The starting design was a nanobody directed at a RidA family protein from Rhodoligotrophos. Every structure and binding effect described here was predicted by computation, with no experimental measurements.

Target: MTVQRVNPPTMMKPFGSYCQATRRGNIVATAGVAAIDKDGKIVGGNDIEAQTRATLDNLRYALESVGASLADVLKVTVFITDFANYKGFNKAFDEYFANNPPARATVRADLVLKELLIEIDAIAVVA

Starting binder: EVQLVESGGGVVQPGGSLRLSCVASRINAGFSSTAWYRQTPGNQRDWLATIFRGGSKFYADSVKGRFTVSRDNAKNTVYLQMNSLRPEDTALYYCRDLEYNYWGQGTLVTVSS

The two are predicted to dock like this:
Amino acid sequence: MTVQRVNPPTMMKPFGSYCQATRRGNIVATAGVAAIDKDGKIVGGNDIEAQTRATLDNLRYALESVGASLADVLKVTVFITDFANYKGFNKAFDEYFANNPPARATVRADLVLKELLIEIDAIAVVA
Amino acid sequence: EVQLVESGGGVVQPGGSLRLSCVASRINAGFSSTAWYRQTPGNQRDWLATIFRGGSKFYADSVKGRFTVSRDNAKNTVYLQMNSLRPEDTALYYCRDLEYNYWGQGTLVTVSS
């Protein structure tokens, strides 16, 4: 089966050789998404809860563009720039995943754009 | 309880057209993204198309140019217009609500060869 590759217009166009979402059969992967709108502007300010919500909205757009939902997510990887933001990140994350918690790794990392506080990717499987 | 009911399936000759309907109850379909899938026996369900709550549309390569997804918010209905049908389009067709994660029970499309 071929790999479906999609960039939803609700998200920023990729700057390089990647897609916002890919799908092969029942397996879906997303790019690392962050608090960036369709025009490439960082949103949510210096506020971890606001940035996490914007990031997870983008994750939802990427998943839905290939027919998946947040409930299909098996695994996320979370890159956070400052562990002081961990509690605020978790509060916002629970708004999206409390009923369907995925497997999760959370690590501290610098991100490509210095105003970003968080970046998340996902692997999903549609049964 | 959310319910999705597909209809419009049937038997059609190759080259023909069908329009499938997915009627939602207990939700407003305009506030959900909806996907269409199909399944043949012994295989995984294949994603065909998604329409976002905001109206943007996405298609799998296998149906792009032949199938069109649309929504009528007044009727709480999502449609799949299938043109230039081929025998390999024979399958059970499902709609799925991506917000509430519900599947319909399916409508059978048979393209006779």

Numbering runs sequentially along each chain, not by an antibody scheme. The binder sat across the target's helix bearing Tyr61, Glu64 and Ser65, and the following Gly67 to Ser69 loop. CDR2 reached toward the target's Pro8 and Pro9, CDR3 toward its Asp72, and the framework residues Tyr37 and Trp47 lay against its Arg23. Each mutation was made on the best design so far, called the reference.

## Round 1: R53H

The binder's Arg53, in CDR2, formed a salt bridge with the target's Glu64 but also sat near its positive Arg60. The R53H variant was predicted to perform worse than the reference. His53 made no lasting contact, although the binder's Leu98 gained a backbone hydrogen bond to the target's Ser69. The lost salt bridge probably mattered more than the relieved repulsion.

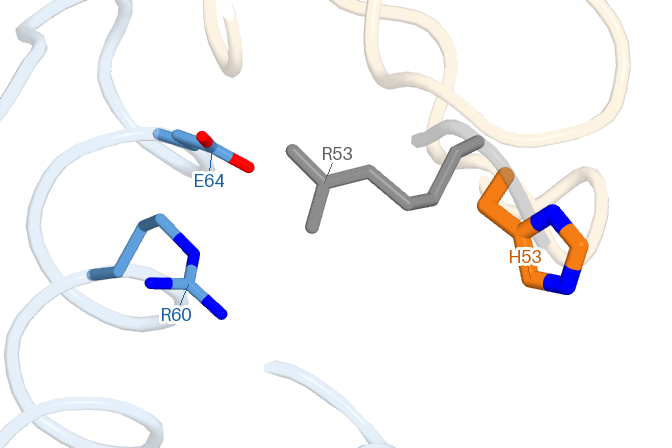
R53H near the target's Arg60 and Glu64, with the old side chain in gray, the new one in orange and target residues in blue. In every panel, a dashed line is a polar contact in that particular model; a bond that most other predictions lack is treated as absent in the text.

## Round 2: E99K

The binder's Glu99, in CDR3, lay close to another negative charge, the target's Glu64. Modelling E99K suggested much poorer binding. The variant could not be placed reliably on the target. Lysine might have been repelled by the target's nearby Arg60, but that is a guess.

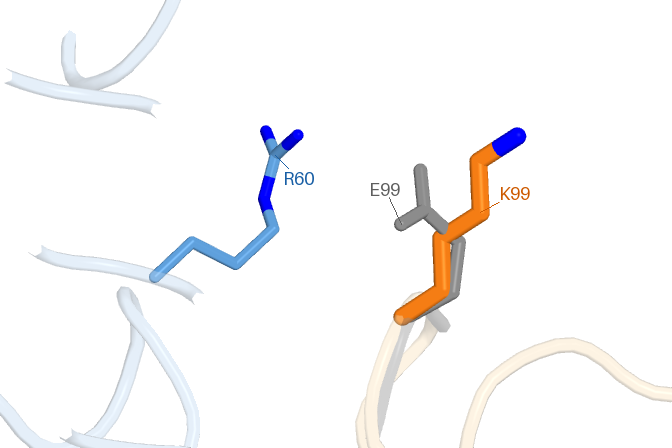
E99K laid onto the earlier design's pose, beside the target's Arg60.

## Round 3: Y100R

The binder's Tyr100, also in CDR3, had no regular contact with the target. With Y100R, binding was expected to go up, and the variant became the reference. Arg100 stayed off the target too. Elsewhere, the binder's Ser56 met the target's Pro9, while Tyr37 lost its contacts with the target's Arg23 and Val126. These shifts did not clearly explain the gain.

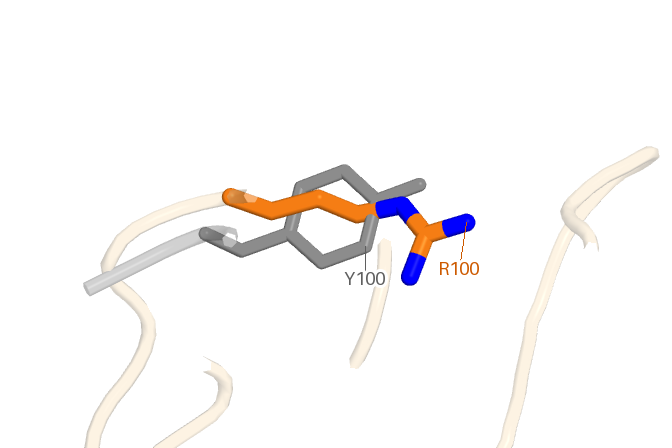
Y100R, with no target residue close enough to draw.

## Round 4: F31L

The binder's Phe31, in CDR1, did not steadily touch the target. F31L was predicted to favor complex formation and was carried forward. Leu31 added no contact, so any benefit was presumably indirect, perhaps through the shape of the loop.

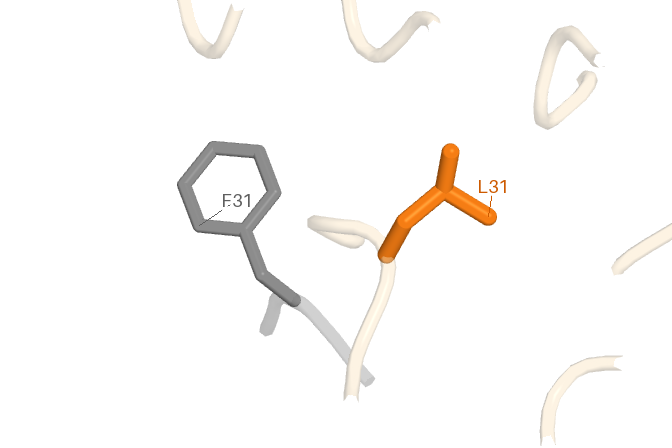
F31L, with no target residue near enough to show.

## Round 5: A29V

The binder's Ala29 was another CDR1 residue without a lasting target contact. In the model, A29V performed far worse than the reference. Val29 made none either, but the binder's Phe52 lost touch with the target's Tyr61. The branched side chain may have crowded CDR1 and disturbed neighboring CDR2.

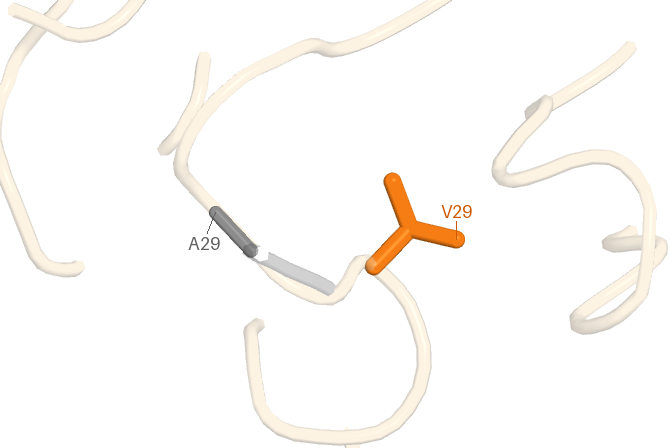
A29V, with the old binder laid onto the new pose and no target residue within drawing range.

## Round 6: S56D

The binder's Ser56, in CDR2, rested against the target's Pro9. The calculation for S56D suggested better binding, so it joined Y100R and F31L in the reference. Asp56 kept the Pro9 contact, and the binder's Tyr37 regained its hydrogen bond to the target's Arg23 and its packing with Arg23 and Val126. Since the aspartate formed no salt bridge, the gain may have come from better seating of the whole binder.

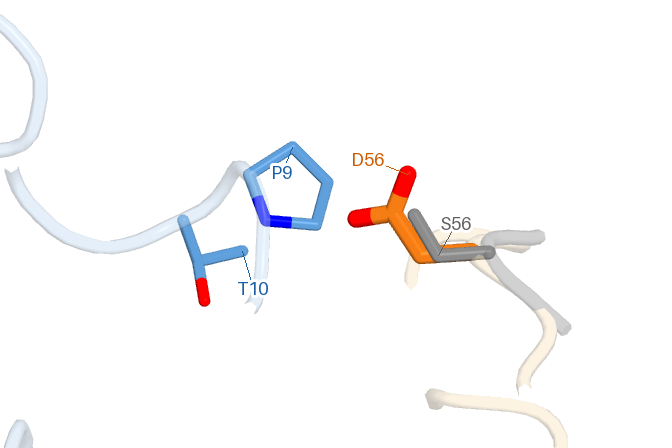
S56D beside the target's Pro9 and Thr10.

## Round 7: F52Y

The binder's Phe52, in CDR2, nestled among the target's Pro8, Thr10, Tyr61, Glu64 and Ser65. With F52Y, predicted binding went down. Tyr52 kept all those neighbors and added a hydrogen bond to the backbone of Tyr61. Burying a hydroxyl means stripping away its water, and the new bond may not have repaid that cost.

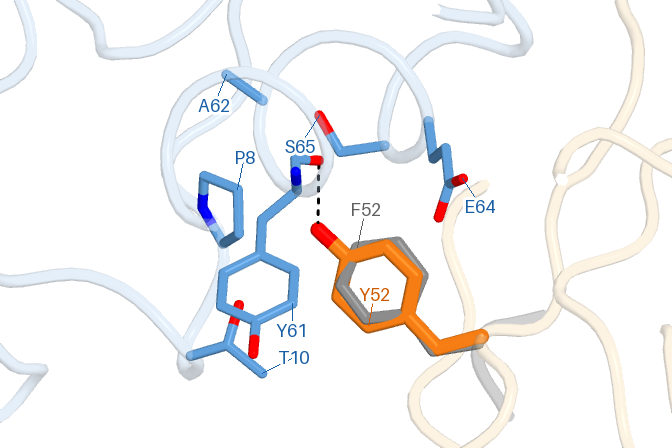
F52Y among the target's Pro8, Thr10, Tyr61, Glu64 and Ser65.

## Round 8: F58Y

The binder's Phe58, in CDR2, lay against the target's Val6, Pro8, Pro9 and Ser65. F58Y was predicted to strongly disfavor complex formation. Tyr58 held on to the valine and prolines but lost Ser65. This largely nonpolar patch seemed to require a close fit, which the hydroxyl may have spoiled.

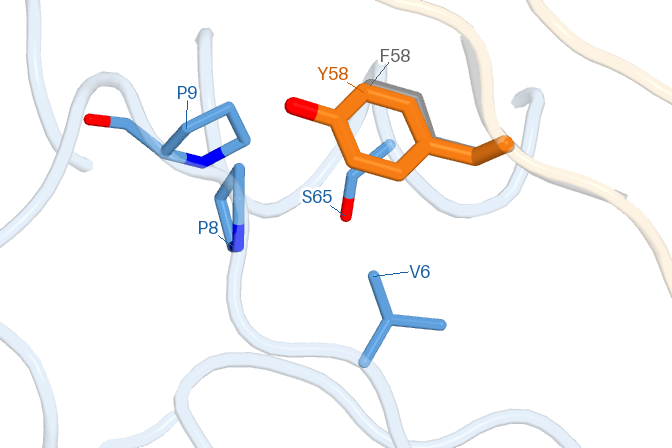
F58Y with the target's Val6, Pro8, Pro9 and Ser65.

## Round 9: L98G

The binder's Leu98, in CDR3, covered the target's Glu64 and Gly67, and its backbone hydrogen-bonded to Ser69. The L98G variant fared far worse than the reference in the prediction. Gly98 only grazed the target's Glu64, Ala68 and Ser69. The binder's Thr50, Arg96 and Glu99 found new contacts, but Phe52 slipped off the target's Pro8 and Thr10. Removing the side chain probably sacrificed packing and loosened the loop.

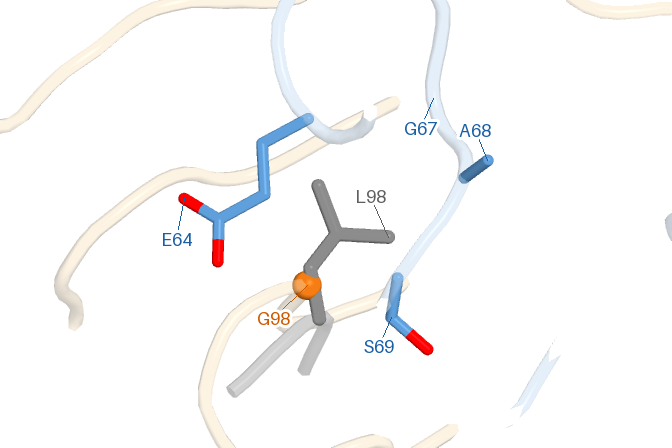
L98G near the target's Glu64, Gly67, Ala68 and Ser69.

## Round 10: A35Y

The binder's Ala35, in CDR1, just brushed the target's Gly67. Modelling A35Y pointed to much poorer binding. No dependable arrangement of the complex emerged. The target's backbone came close here, likely leaving too little room for a ring.

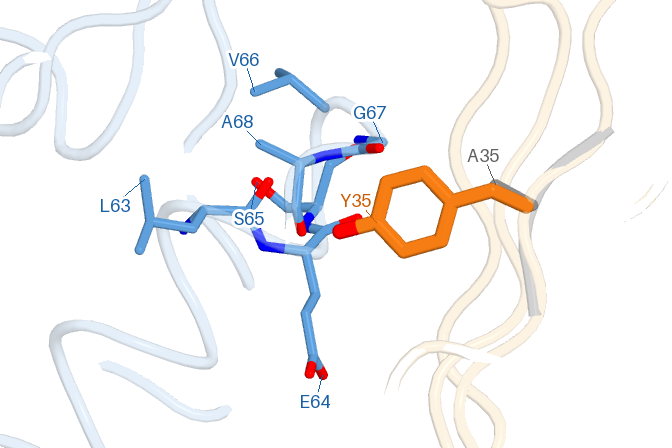
A35Y laid onto the earlier design's pose, facing the target's Leu63 through Ala68.

## Round 11: T50Q

The binder's Thr50, in CDR2, hydrogen-bonded to the backbone of the target's Glu64 and Gly67. With T50Q, binding was expected to fall sharply. The model could not settle on a binding position. Glutamine can form hydrogen bonds too, but its polar group sits farther out and probably overshot partners within threonine's short reach.

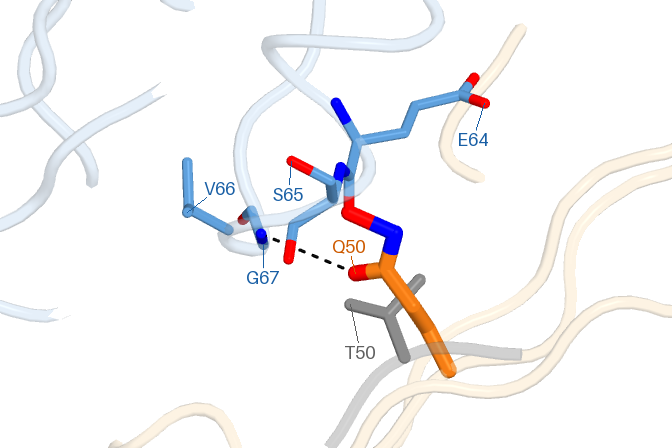
T50Q beside the target's Glu64, Ser65, Val66 and Gly67.

## Round 12: L98R

The binder's Leu98 still lay over the target's Glu64 and Gly67, with its backbone bonded to Ser69. L98R was computed to strongly disfavor complex formation. Its placement was uncertain, so no salt bridge to Glu64 could be established. A long, charged side chain was presumably a poor replacement for compact nonpolar packing.

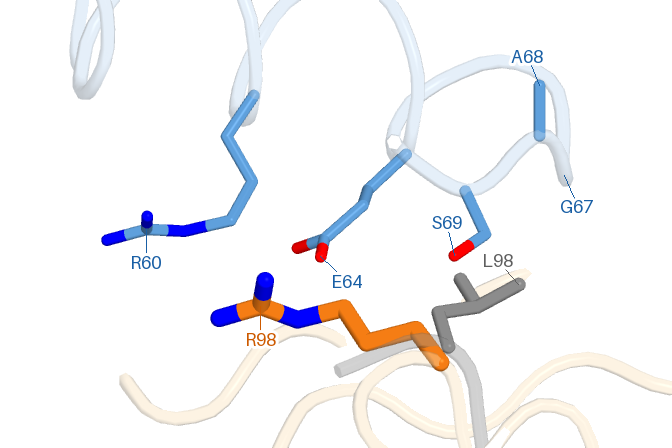
L98R laid onto the earlier design's pose, near the target's Arg60, Glu64 and Gly67 through Ser69.

## Round 13: F58W

The binder's Phe58 spanned the target's Val6, Pro8, Pro9 and Ser65. The F58W variant was predicted to perform far worse than the reference. Trp58 reached the target's Asn7 but gave up Ser65, which the binder's Trp47 now touched. The binder also lost the hydrogen bonds from its Thr50 to Gly67 and its Asp61 to Gln4, plus the contact of its Phe52 with Thr10. The larger ring likely nudged the interface out of register.

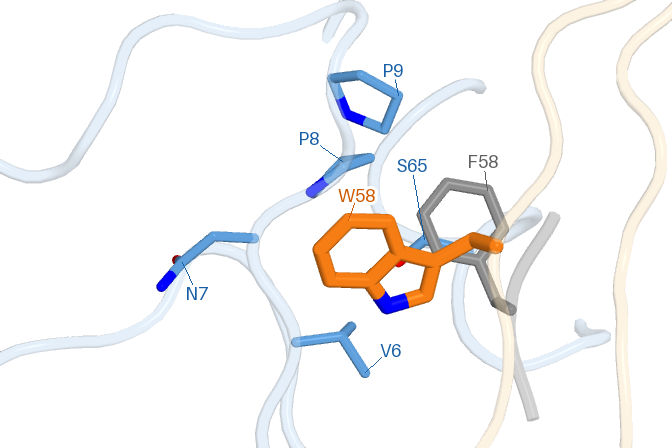
F58W with the target's Val6 through Pro9 and Ser65.

## Round 14: L98Y

The binder's Leu98, spanning the target's Glu64, Gly67 and Ser69, was changed to tyrosine. The prediction for L98Y suggested much poorer binding. No trustworthy pose was found. Together with glycine and arginine, this implied that the site suited leucine's particular size and shape.

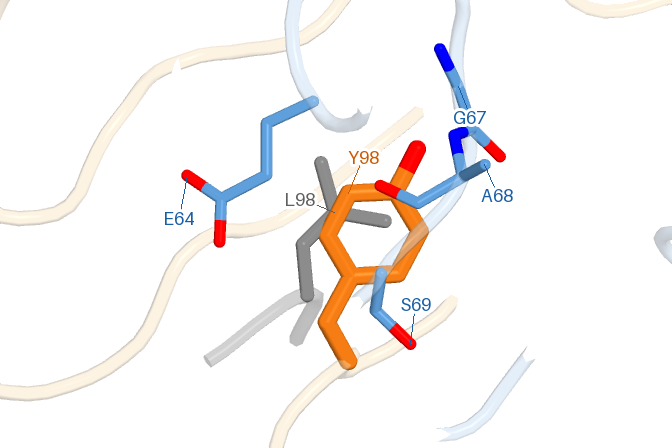
L98Y near the target's Glu64, Gly67, Ala68 and Ser69.

## Round 15: F58H

The binder's Phe58, on the target's Val6, Pro8, Pro9 and Ser65, was given a smaller, more polar ring. With F58H, modelled binding dropped steeply. His58 retained only Val6 and Pro8. Every replacement here lost Ser65, suggesting that phenylalanine was best shaped to bridge the proline loop and the helix.

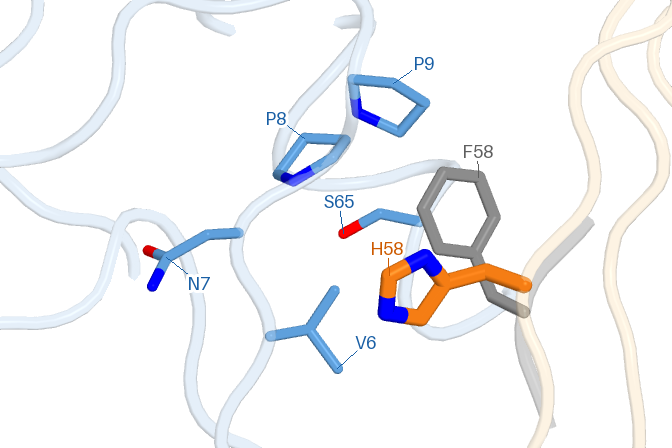
F58H with the target's Val6 through Pro9 and Ser65.

## Round 16: R96V

The binder's Arg96, in CDR3, made a salt bridge with the target's Asp72 and a hydrogen bond to the backbone of its Gly67. R96V was predicted to weigh heavily against complex formation. The variant had no convincing position on the target. Short, nonpolar valine could supply neither interaction, which probably removed an anchor.

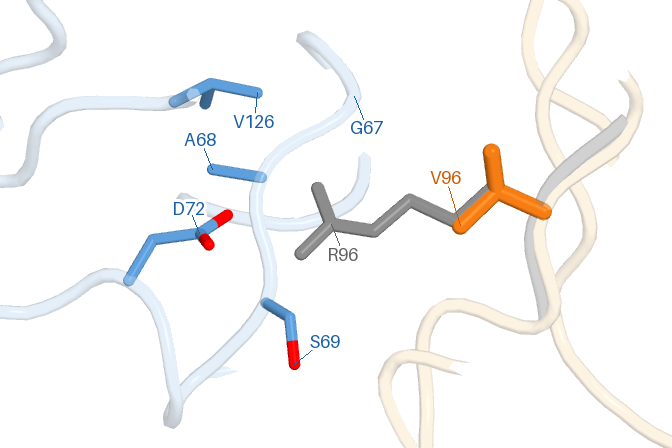
R96V laid onto the earlier design's pose, near the target's Gly67 through Ser69, Asp72 and Val126.

## Round 17: E99N

The binder's Glu99 still sat near the like-charged Glu64 of the target. The E99N variant did worse than the reference in the model. Asn99 only skimmed the target's Arg60 and Glu64. Neither removing nor reversing the charge had helped, so the apparent repulsion was a poor guide. Attraction to Arg60 may have offset it, though the contacts did not establish that.

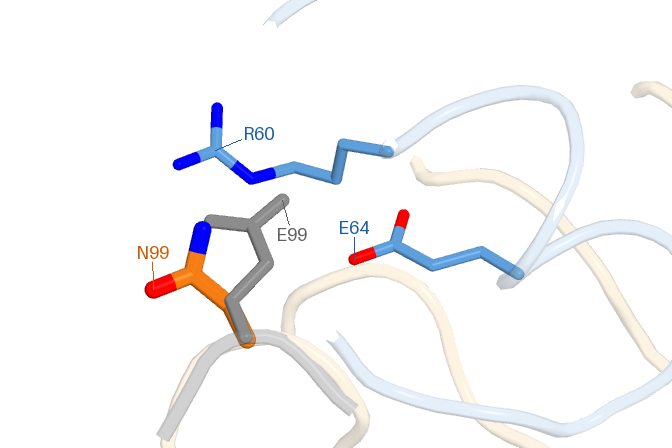
E99N beside the target's Arg60 and Glu64.

## The resulting design

The best design was F31L/S56D/Y100R, predicted to bind far better than the start and modelled with a confident interface.

Final binder: EVQLVESGGGVVQPGGSLRLSCVASRINAGLSSTAWYRQTPGNQRDWLATIFRGGDKFYADSVKGRFTVSRDNAKNTVYLQMNSLRPEDTALYYCRDLERNYWGQGTLVTVSS

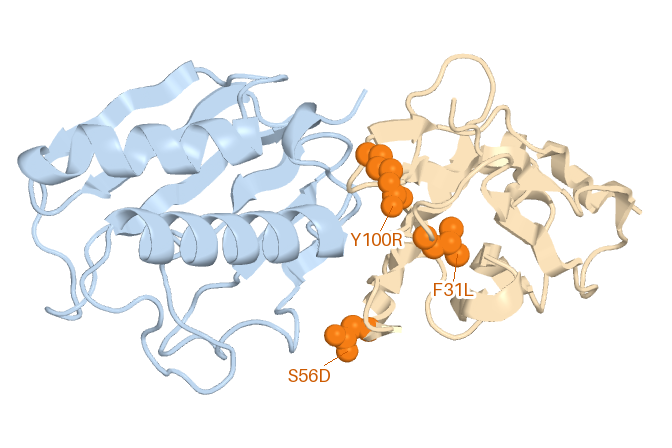
The whole final complex, with the target in pale blue, the binder in pale orange and the changed side chains as orange spheres.

The predictions favored keeping the binder's central contacts intact. That meant plain phenyl rings at 52 and 58 for the target's prolines and helix, and a short hydrogen-bonding threonine at 50 for the backbone of its Glu64 and Gly67. It also meant a compact nonpolar leucine at 98 and an arginine at 96 reaching the target's Asp72. The binder's Tyr37 and Trp47 supported this core but were never mutated.

The predictions argued against extra bulk at binder positions 29 and 35, polar or larger rings on the target's proline patch, and replacing the binder's Arg53 or Glu99 merely because a like charge lay nearby. The modelled gains came from the margins, with Asp56 at the edge of the interface and Leu31 and Arg100 making no steady contact at all.